Mutations in a minibinder designed against a Post-SET domain-containing protein

Target, a Planctomycetia Post-SET domain-containing protein (possibly a single domain): MRIYPRHLPVIADEPQAEEFRVIDVDDHRGQGVEVLRRFAAGELLFRMNGVLRDYVTQYTLQVGPNEHLDDPYVGGKVLHCCDPNSMLEPRTRCYIAVRDIEPGELLTMDYDLTEDYLFKAFECRCGADNCRGYVAGRLAEVPAVANA

Starting binder, 66 residues: GKEEEFAKVFAPIAPFFIRKNRGKGSLRELIKRMLKLFSSMSEEDIRELREKIFDMSDEELAKLFQ

Modelled complex:
């Protein structure tokens, strides 16, 4: 069953409701994408749909220089982790598993690998051993506390 | 279309890079190297890599991460 609304064109490898679900996670993180079946490392998760913009919004993912795919339905709700279980490949707009993912896990990606600037920088609480503590995009300045 | 062909080429390659990285570094660094590698390659280059990758030695694979 399709997750994207009917007004968007159907695309190959789009996410299906049998495989993914958007859920409310908590007040800090907001919404996230839950995996409903097992995916193996290297497996294609889904291809993003959405509207291409030349500006950043809450739900855009950067797919090129000044190219931001606005997906407020699924792809734009994938949460950040400094040690993520998935990656977004910007050329194909596909999410790919970078390790085995079990049903019930939240999908995560590292925003600092694709985004020049985030819509809203935030303190990261992902709990990874390599957690950077602050996520703002790969070109954004890091707060002085993080540099001390 | 072309985007589907890129996805078919890209997905089978990821397991070789993931296997190569086992216990050697962070997934963040692996993802950075994969994105850097693929961003420097044309559609044709990626297709050619896919045709060769199953026959590549560990040394040849390691050179791709340089």
């Amino acid at each position: 069953m399709r997750i994207y609304p009917r007004h968007l064109p159907v695309i190959a490898d789009e996410p299906q409701a049998e495989e993914f679900r958007v859920i409310d996670v908590d007040d800090h993180r907001g919404q996230g994408v839950e995996v409903l079946r097992r995916f193996a490392a290297g497996e294609l998760l889904f291809r993003m749909n959405g509207v291409l913009r030349d500006y950043v919004t809450q739900y855009t993912l950067q797919v090129g220089p000044n190219e931001h795919l606005d997906d407020p339905y699924v792809g734009g709700k994938v949460l950040h982790c400094c040690d993520p279980n998935s990656m977004l490949e910007p050329r194909t707009r596909c999410y790919i598993a970078v390790r085995d993912i079990e049903p019930g896990e939240l999908l995560t990606m590292d925003y600092d690998l694709t985004e020049d600037y985030l819509f809203k920088a935030f303190e990261c609480r992902c709990g990874a051993d390599n957690c950077r503590g602050y996520v703002a995009g790969r070109l954004a300045e890091v707060p002085a506390v993080a540099n001390a | 279309g072309k985007e589907e062909e890129f996805a078919k080429v890209f997905a089978p390659i990821a397991p070789f890079f993931i296997r190569k990285n086992r216990g050697k570094g962070s997934l963040r660094e692996l993802i950075k190297r994969m994105l850097k590698l693929f961003s420097s390659m044309s559609e044709e280059d990626i297709r050619e890599l896919r045709e060769k990758i199953f026959d590549m030695s560990d040394e040849e694979l390691a050179k791709l991460f340089q």

The site spans strands, loops and a short helical stretch of the target. The binder's first helix lies along target Ala12, Ala41, Gly42, Glu89, Arg91, Thr92 and Ile96. Its second helix covers a hydrophobic patch formed by target Met87, Val98 and Leu113, bordered by the charged Asp83, Arg99, Asp110 and Arg132.

All structures and outcomes here are computational predictions, and none is a laboratory measurement. Every mutation is in the binder, and each mutant is compared with the template, the best design up to that point.

Mutating Arg28 to Ala and Ile31 to Phe gives a much poorer predicted binder. In the template's second helix, Arg28 forms a salt bridge with target Asp110, and Ile31 rests on target Met87, Val98 and Leu113. The mutant cannot be placed reliably. Alanine removes the charge and phenylalanine may crowd the patch, but their effects cannot be separated.

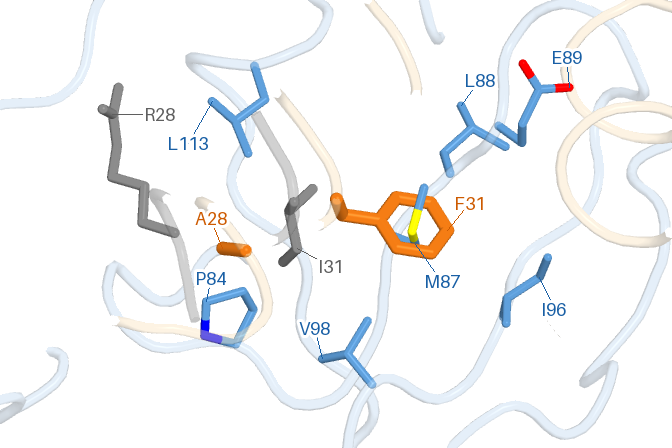
Arg28 to Ala and Ile31 to Phe, overlaid on the template's pose near target Met87, Val98 and Leu113, with old side chains gray, new ones orange and target residues blue. These views use one predicted model apiece and draw its polar contacts as dashes; only those that persist from model to model count as bonds in the text.

With Pro15 to Ala and Leu27 to Arg, the modelled interaction gets much stronger. Leu27, in the second helix, lay against target Arg99. Arginine keeps that contact despite the like charge, reaches Val98, and adds a salt bridge to Asp83 and a hydrogen bond to the Pro84 backbone. Ala15 touches target Gly42 as proline did, and may suit the first helix better. The new polar contacts are a plausible cause, though neither mutation is tested alone. This mutant becomes the template.

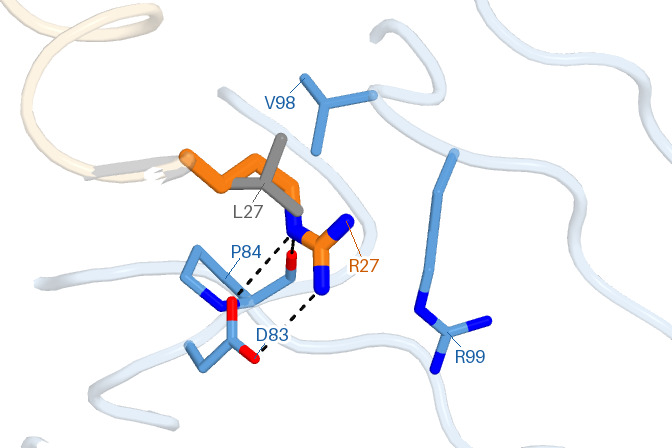
Leu27 to Arg, with target Asp83, Pro84, Val98 and Arg99.

The mutant combining Ile18 to Pro with Glu43 to His is a far poorer predicted binder. Ile18 loses its hold on target Val98, and other first-helix contacts with target Ala12, Gly42 and Thr92 disappear. Position 43, in the third helix, only grazed target Arg91 to begin with. Proline cannot donate a backbone hydrogen bond and may distort the first helix.

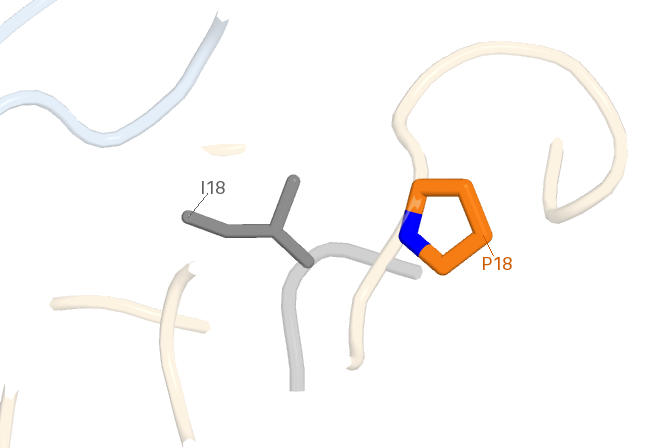
Ile18 to Pro, with the template overlaid on the mutant's pose.

Phe6 to Leu together with Ile31 to Asn weakens the modelled interaction sharply. Phe6 had leaned on target Thr92, and Ile31 on Pro84, Met87, Val98 and Leu113. No dependable binding arrangement emerges. A polar amide on this nonpolar patch is a likely liability, although the smaller side chain at position 6 may contribute.

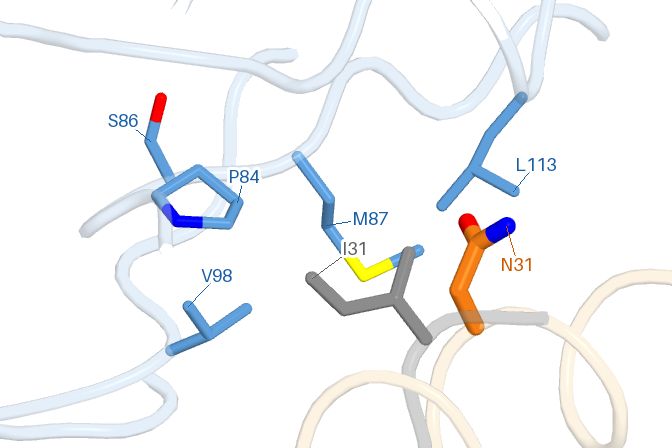
Ile31 to Asn, overlaid on the template's pose near target Pro84, Met87, Val98 and Leu113.

Arg28 to Tyr, on its own, makes a much poorer predicted binder. The ring lies against target Asp110 and Leu113, but the salt bridge is gone and no hydrogen bond replaces it. Pairing with Asp110 therefore seems to be worth more than relief from the nearby positive charge of target Arg132.

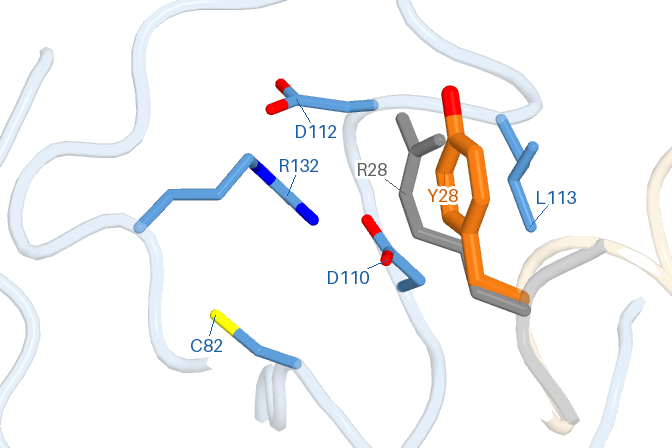
Arg28 to Tyr, with target Asp110, Leu113 and Arg132.

When Asn21 to Tyr is paired with Ser39 to Ala, the modelled interaction gets stronger. Position 21, in the first helix, has no persistent target contact before or after, and position 39, in the second, loses a faint one with target Arg91. Binder Glu4 gains a hydrogen bond to the target Ala12 backbone. Alanine may stabilize its helix, but the contacts offer no clear explanation. Both mutations enter the template.

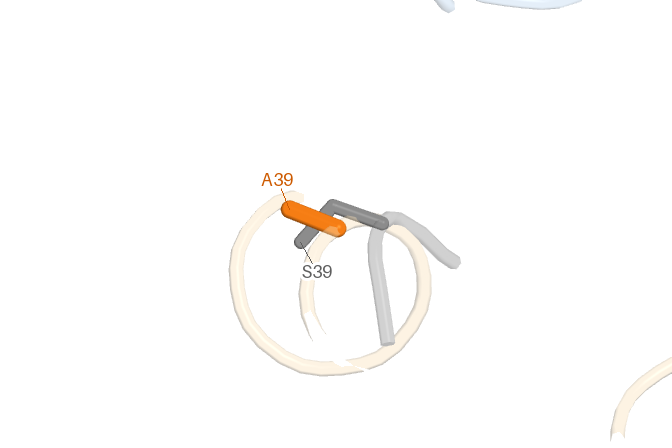
Ser39 to Ala, with no target residue close enough to draw.

Arg19 to Val with Arg28 to His leaves predicted binding essentially unchanged. Valine gives up a hydrogen bond from the first helix to the target Ala41 backbone. Histidine stays against target Leu113 and replaces the Asp110 salt bridge with a hydrogen bond, without the like-charge pairing with Arg132. Set beside tyrosine, this suggests that position 28 needs a polar bond to Asp110, though perhaps not a full charge. The template is retained.

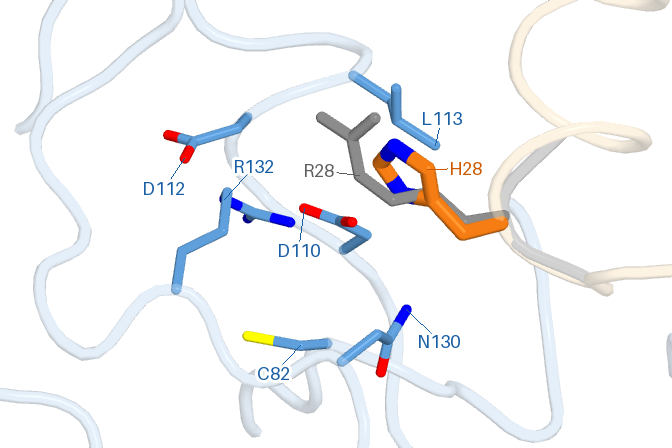
Arg28 to His, with target Asp110, Leu113 and Arg132.

The single mutation Pro12 to Phe yields a better predicted binder. Neither side chain holds a steady contact with the target, but the surrounding first helix resettles. Ala11 gains contact with target Ile96, while Phe6 leaves target Arg91 and Ile18 leaves target Gly42. Glu4 loses its hydrogen bond and sits near the like-charged target Asp13. The benefit is probably indirect, perhaps a more regular helix without the proline. Phe12 is carried forward.

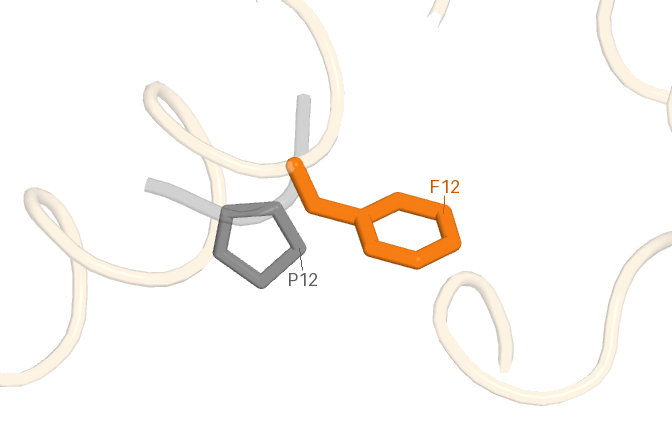
Pro12 to Phe, with no target residue close enough to draw.

Introducing Ala11 to Ile and Phe38 to Leu makes the modelled interaction weaker. Ala11 fits against target Leu44 and Ile96, whereas isoleucine touches only Leu44. Leu38, in the second helix, preserves the contact with target Glu89 and the backbone hydrogen bond to Arg91. A new salt bridge from binder Arg22 to target Asp100 does not compensate. The branched side chain may be too bulky at position 11, although the loss of the ring at 38 could also matter.

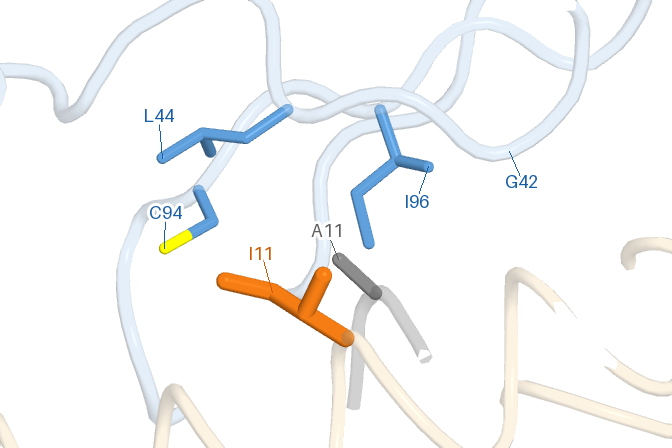
Ala11 to Ile, with target Gly42, Leu44, Cys94 and Ile96.

Ala15 to Gly plus Glu48 to Lys produces a far poorer predicted binder. Without the methyl group, position 15 scarcely reaches target Gly42, and binder Ala11 slips off target Ile96. Position 48, in the third helix, makes no lasting target contact with either charge. Glycine may loosen the first helix, but the charge reversal could also affect the binder's fold.

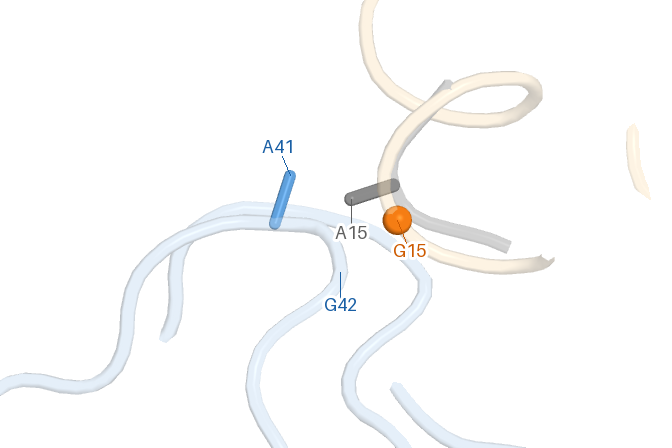
Ala15 to Gly, with target Ala41 and Gly42.

After Phe38 to Met, the modelled interaction is about as strong as before. The side chain moves from target Glu89 to Met87, binder Leu35 picks up Glu89, and the backbone hydrogen bond to target Arg91 persists. An aromatic ring thus appears dispensable here. The template keeps Phe38.

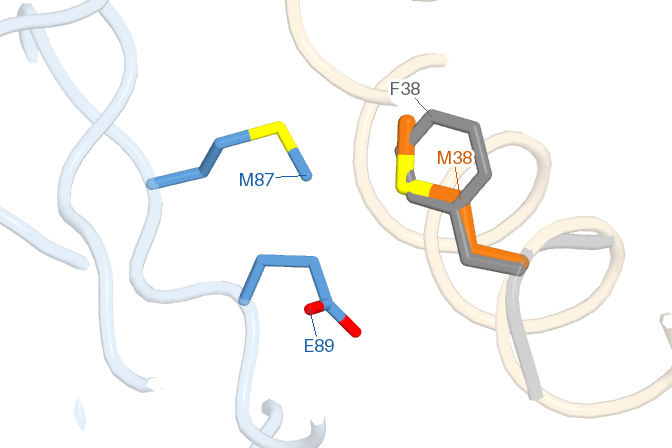
Phe38 to Met, with target Met87 and Glu89.

The mutant carrying Leu35 to Tyr and Phe38 to Tyr is a much poorer predicted binder. It adopts a different pose, in which Tyr35 hydrogen bonds to the target Leu113 backbone instead of covering Met87, and Tyr38 only brushes target Glu89 and lacks the bond to Arg91. The larger, more polar side chains probably do not fit the original arrangement of the second helix.

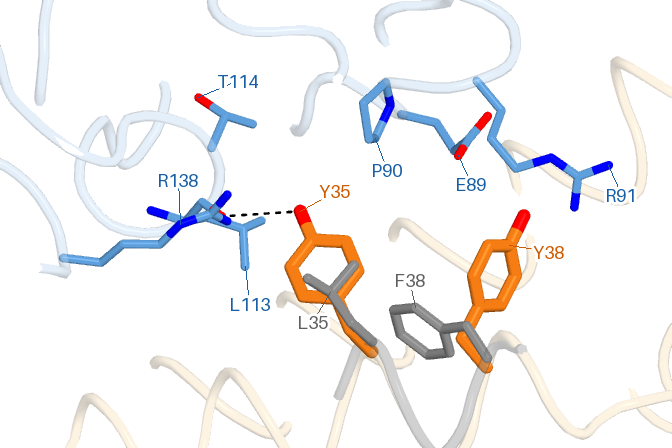
Leu35 to Tyr and Phe38 to Tyr, with the template overlaid on the mutant's pose near target Glu89, Arg91 and Leu113.

With Lys8 to Leu and Arg27 to Gly, the modelled interaction becomes far weaker. Glycine forfeits the salt bridge to target Asp83 and the contacts with Val98 and Arg99. Position 8, previously just within reach of target Asp13, now meets Gly42, which binder Ala15 no longer touches. The result fits an anchoring role for Arg27, without isolating it.

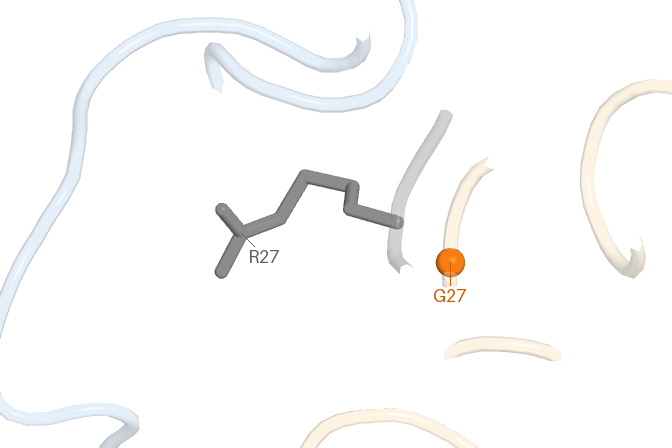
Arg27 to Gly, with the template overlaid on the mutant's pose.

Changing Ala7 to Lys and Arg28 to Phe also gives a far poorer predicted binder. The model finds no convincing placement for it. Ala7 had sat against target Thr92, where a long, charged side chain may lack room, and phenylalanine cannot offer target Asp110 a hydrogen bond. Either could be responsible.

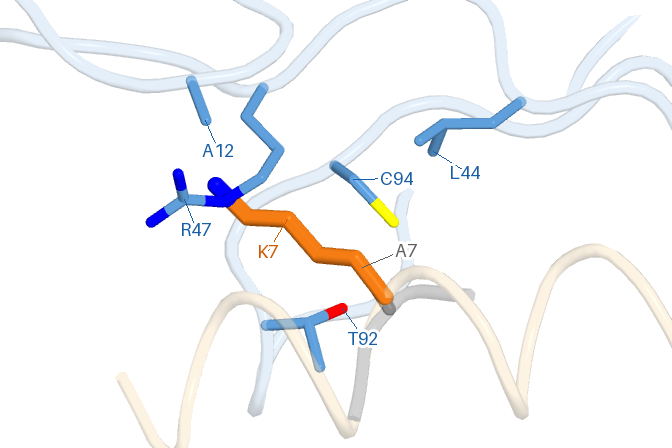
Ala7 to Lys, overlaid on the template's pose near target Leu44, Arg47 and Thr92.

The modelled interaction weakens greatly with Ile18 to Ser and Leu35 to Thr. Ile18 had covered target Ala41 and Val98, and Leu35 target Met87. The binder shifts to another pose, with Ser18 hydrogen bonded to target Asp110 and Asn130 and Thr35 away from the surface. Small polar residues seem unable to replace these hydrophobic contacts.

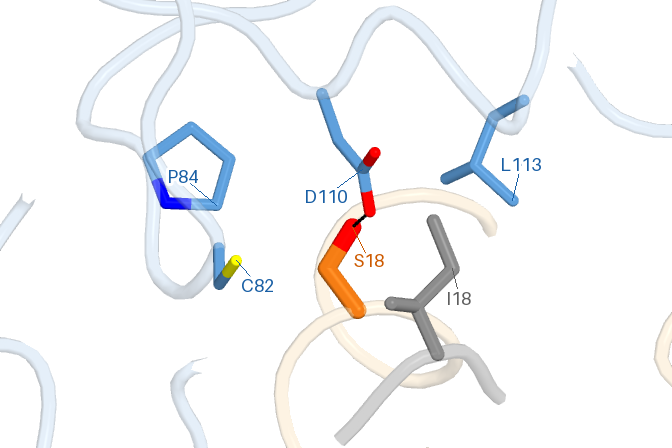
Ile18 to Ser, with the template overlaid on the mutant's pose near target Cys82, Pro84, Asp110 and Leu113.

Ala11 to Leu combined with Leu35 to Ile is a poorer predicted binder. Both positions nevertheless touch more of the target: Leu11 adds Cys94 to Leu44 and Ile96, and Ile35 adds Pro90 and Leu113 to Met87. The contacts do not explain the decline, although this result, like that with Ile11, is compatible with limited room at position 11.

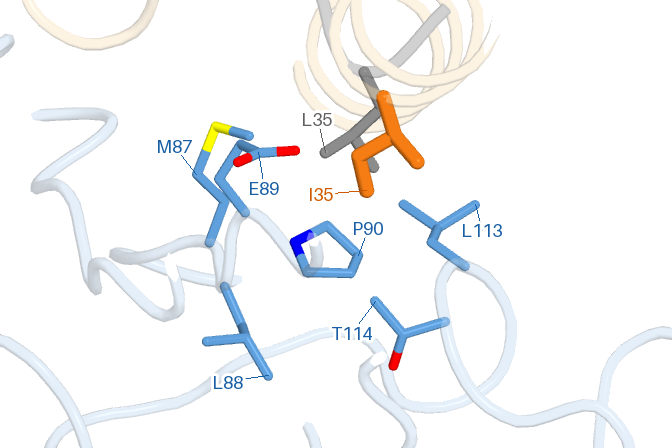
Leu35 to Ile, with target Met87, Pro90 and Leu113.

Glu4 to Lys makes no appreciable difference to predicted binding. Near the start of the first helix, lysine keeps the contact with target Ala12 and removes the like-charge pairing with Asp13, but forms no salt bridge. Binder Glu3 gains a backbone hydrogen bond to target Arg47, while Ala11 loses target Ile96. Charge at this edge seems to matter little, and the template stands.

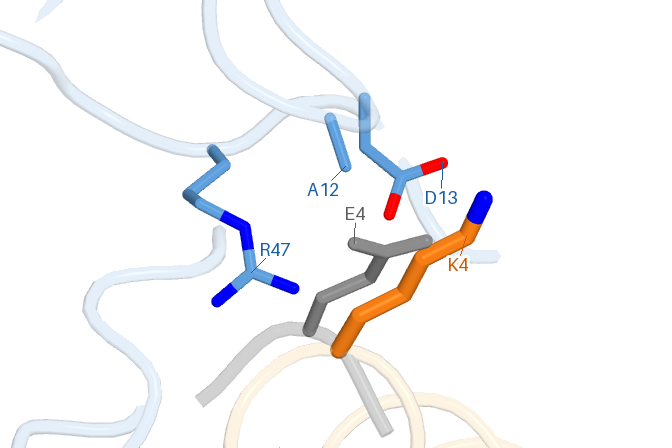
Glu4 to Lys, with target Ala12, Asp13 and Arg47.

Arg28 to Phe alongside Leu35 to Phe results in a much poorer predicted binder. The salt bridge to target Asp110 and the contact with Met87 both vanish as the binder changes pose. Phe28 now lies on target Arg138 and Leu139, and Phe35 only skims Leu113 and Arg138. Added hydrophobic bulk apparently cannot substitute for the original fit.

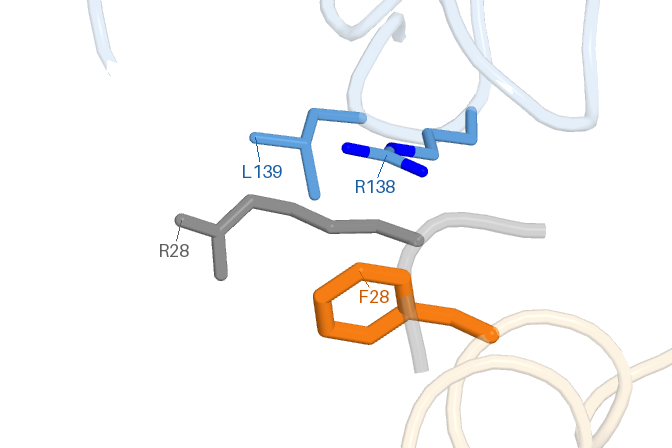
Arg28 to Phe, with the template overlaid on the mutant's pose near target Arg138 and Leu139.

The best design overall carries Pro12 to Phe, Pro15 to Ala, Asn21 to Tyr, Leu27 to Arg and Ser39 to Ala. It is a far better predicted binder than the starting design, and its interface is modelled with confidence.

Final binder: GKEEEFAKVFAFIAAFFIRKYRGKGSRRELIKRMLKLFASMSEEDIRELREKIFDMSDEELAKLFQ

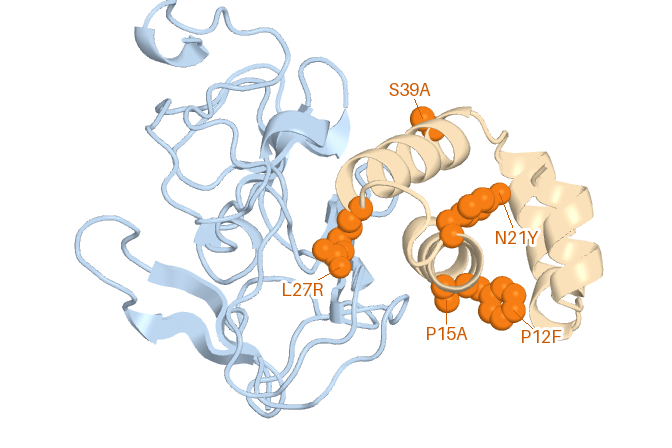
The final complex, with the target pale blue, the binder pale orange and side chains that differ from the start as orange spheres.

For this target, the predictions favor a second helix that sets polar anchors beside a hydrophobic core. Arg27 pairs with target Asp83, and position 28 needs a partner for target Asp110, either arginine or possibly histidine. Ile31, Met34 and Leu35 cover target Met87, with Ile31 also reaching Val98 and Leu113. Position 38 accepts phenylalanine or methionine while its backbone bonds to target Arg91. Along the first helix, the favored pattern is alanine at the close approaches 7, 11 and 15, Phe10 against target Glu89, Arg91 and Thr92, and Ile18 against target Ala41 and Val98.

The predictions argue against tyrosine or phenylalanine at 28, aromatic or small polar residues at 31 and 35, larger side chains at 11, glycine at 15 or 27, and proline at 12 or 18. Most of these preferences come from paired mutations and remain tentative, and only the advantages of Arg28 over tyrosine and Phe12 over proline are shown in isolation.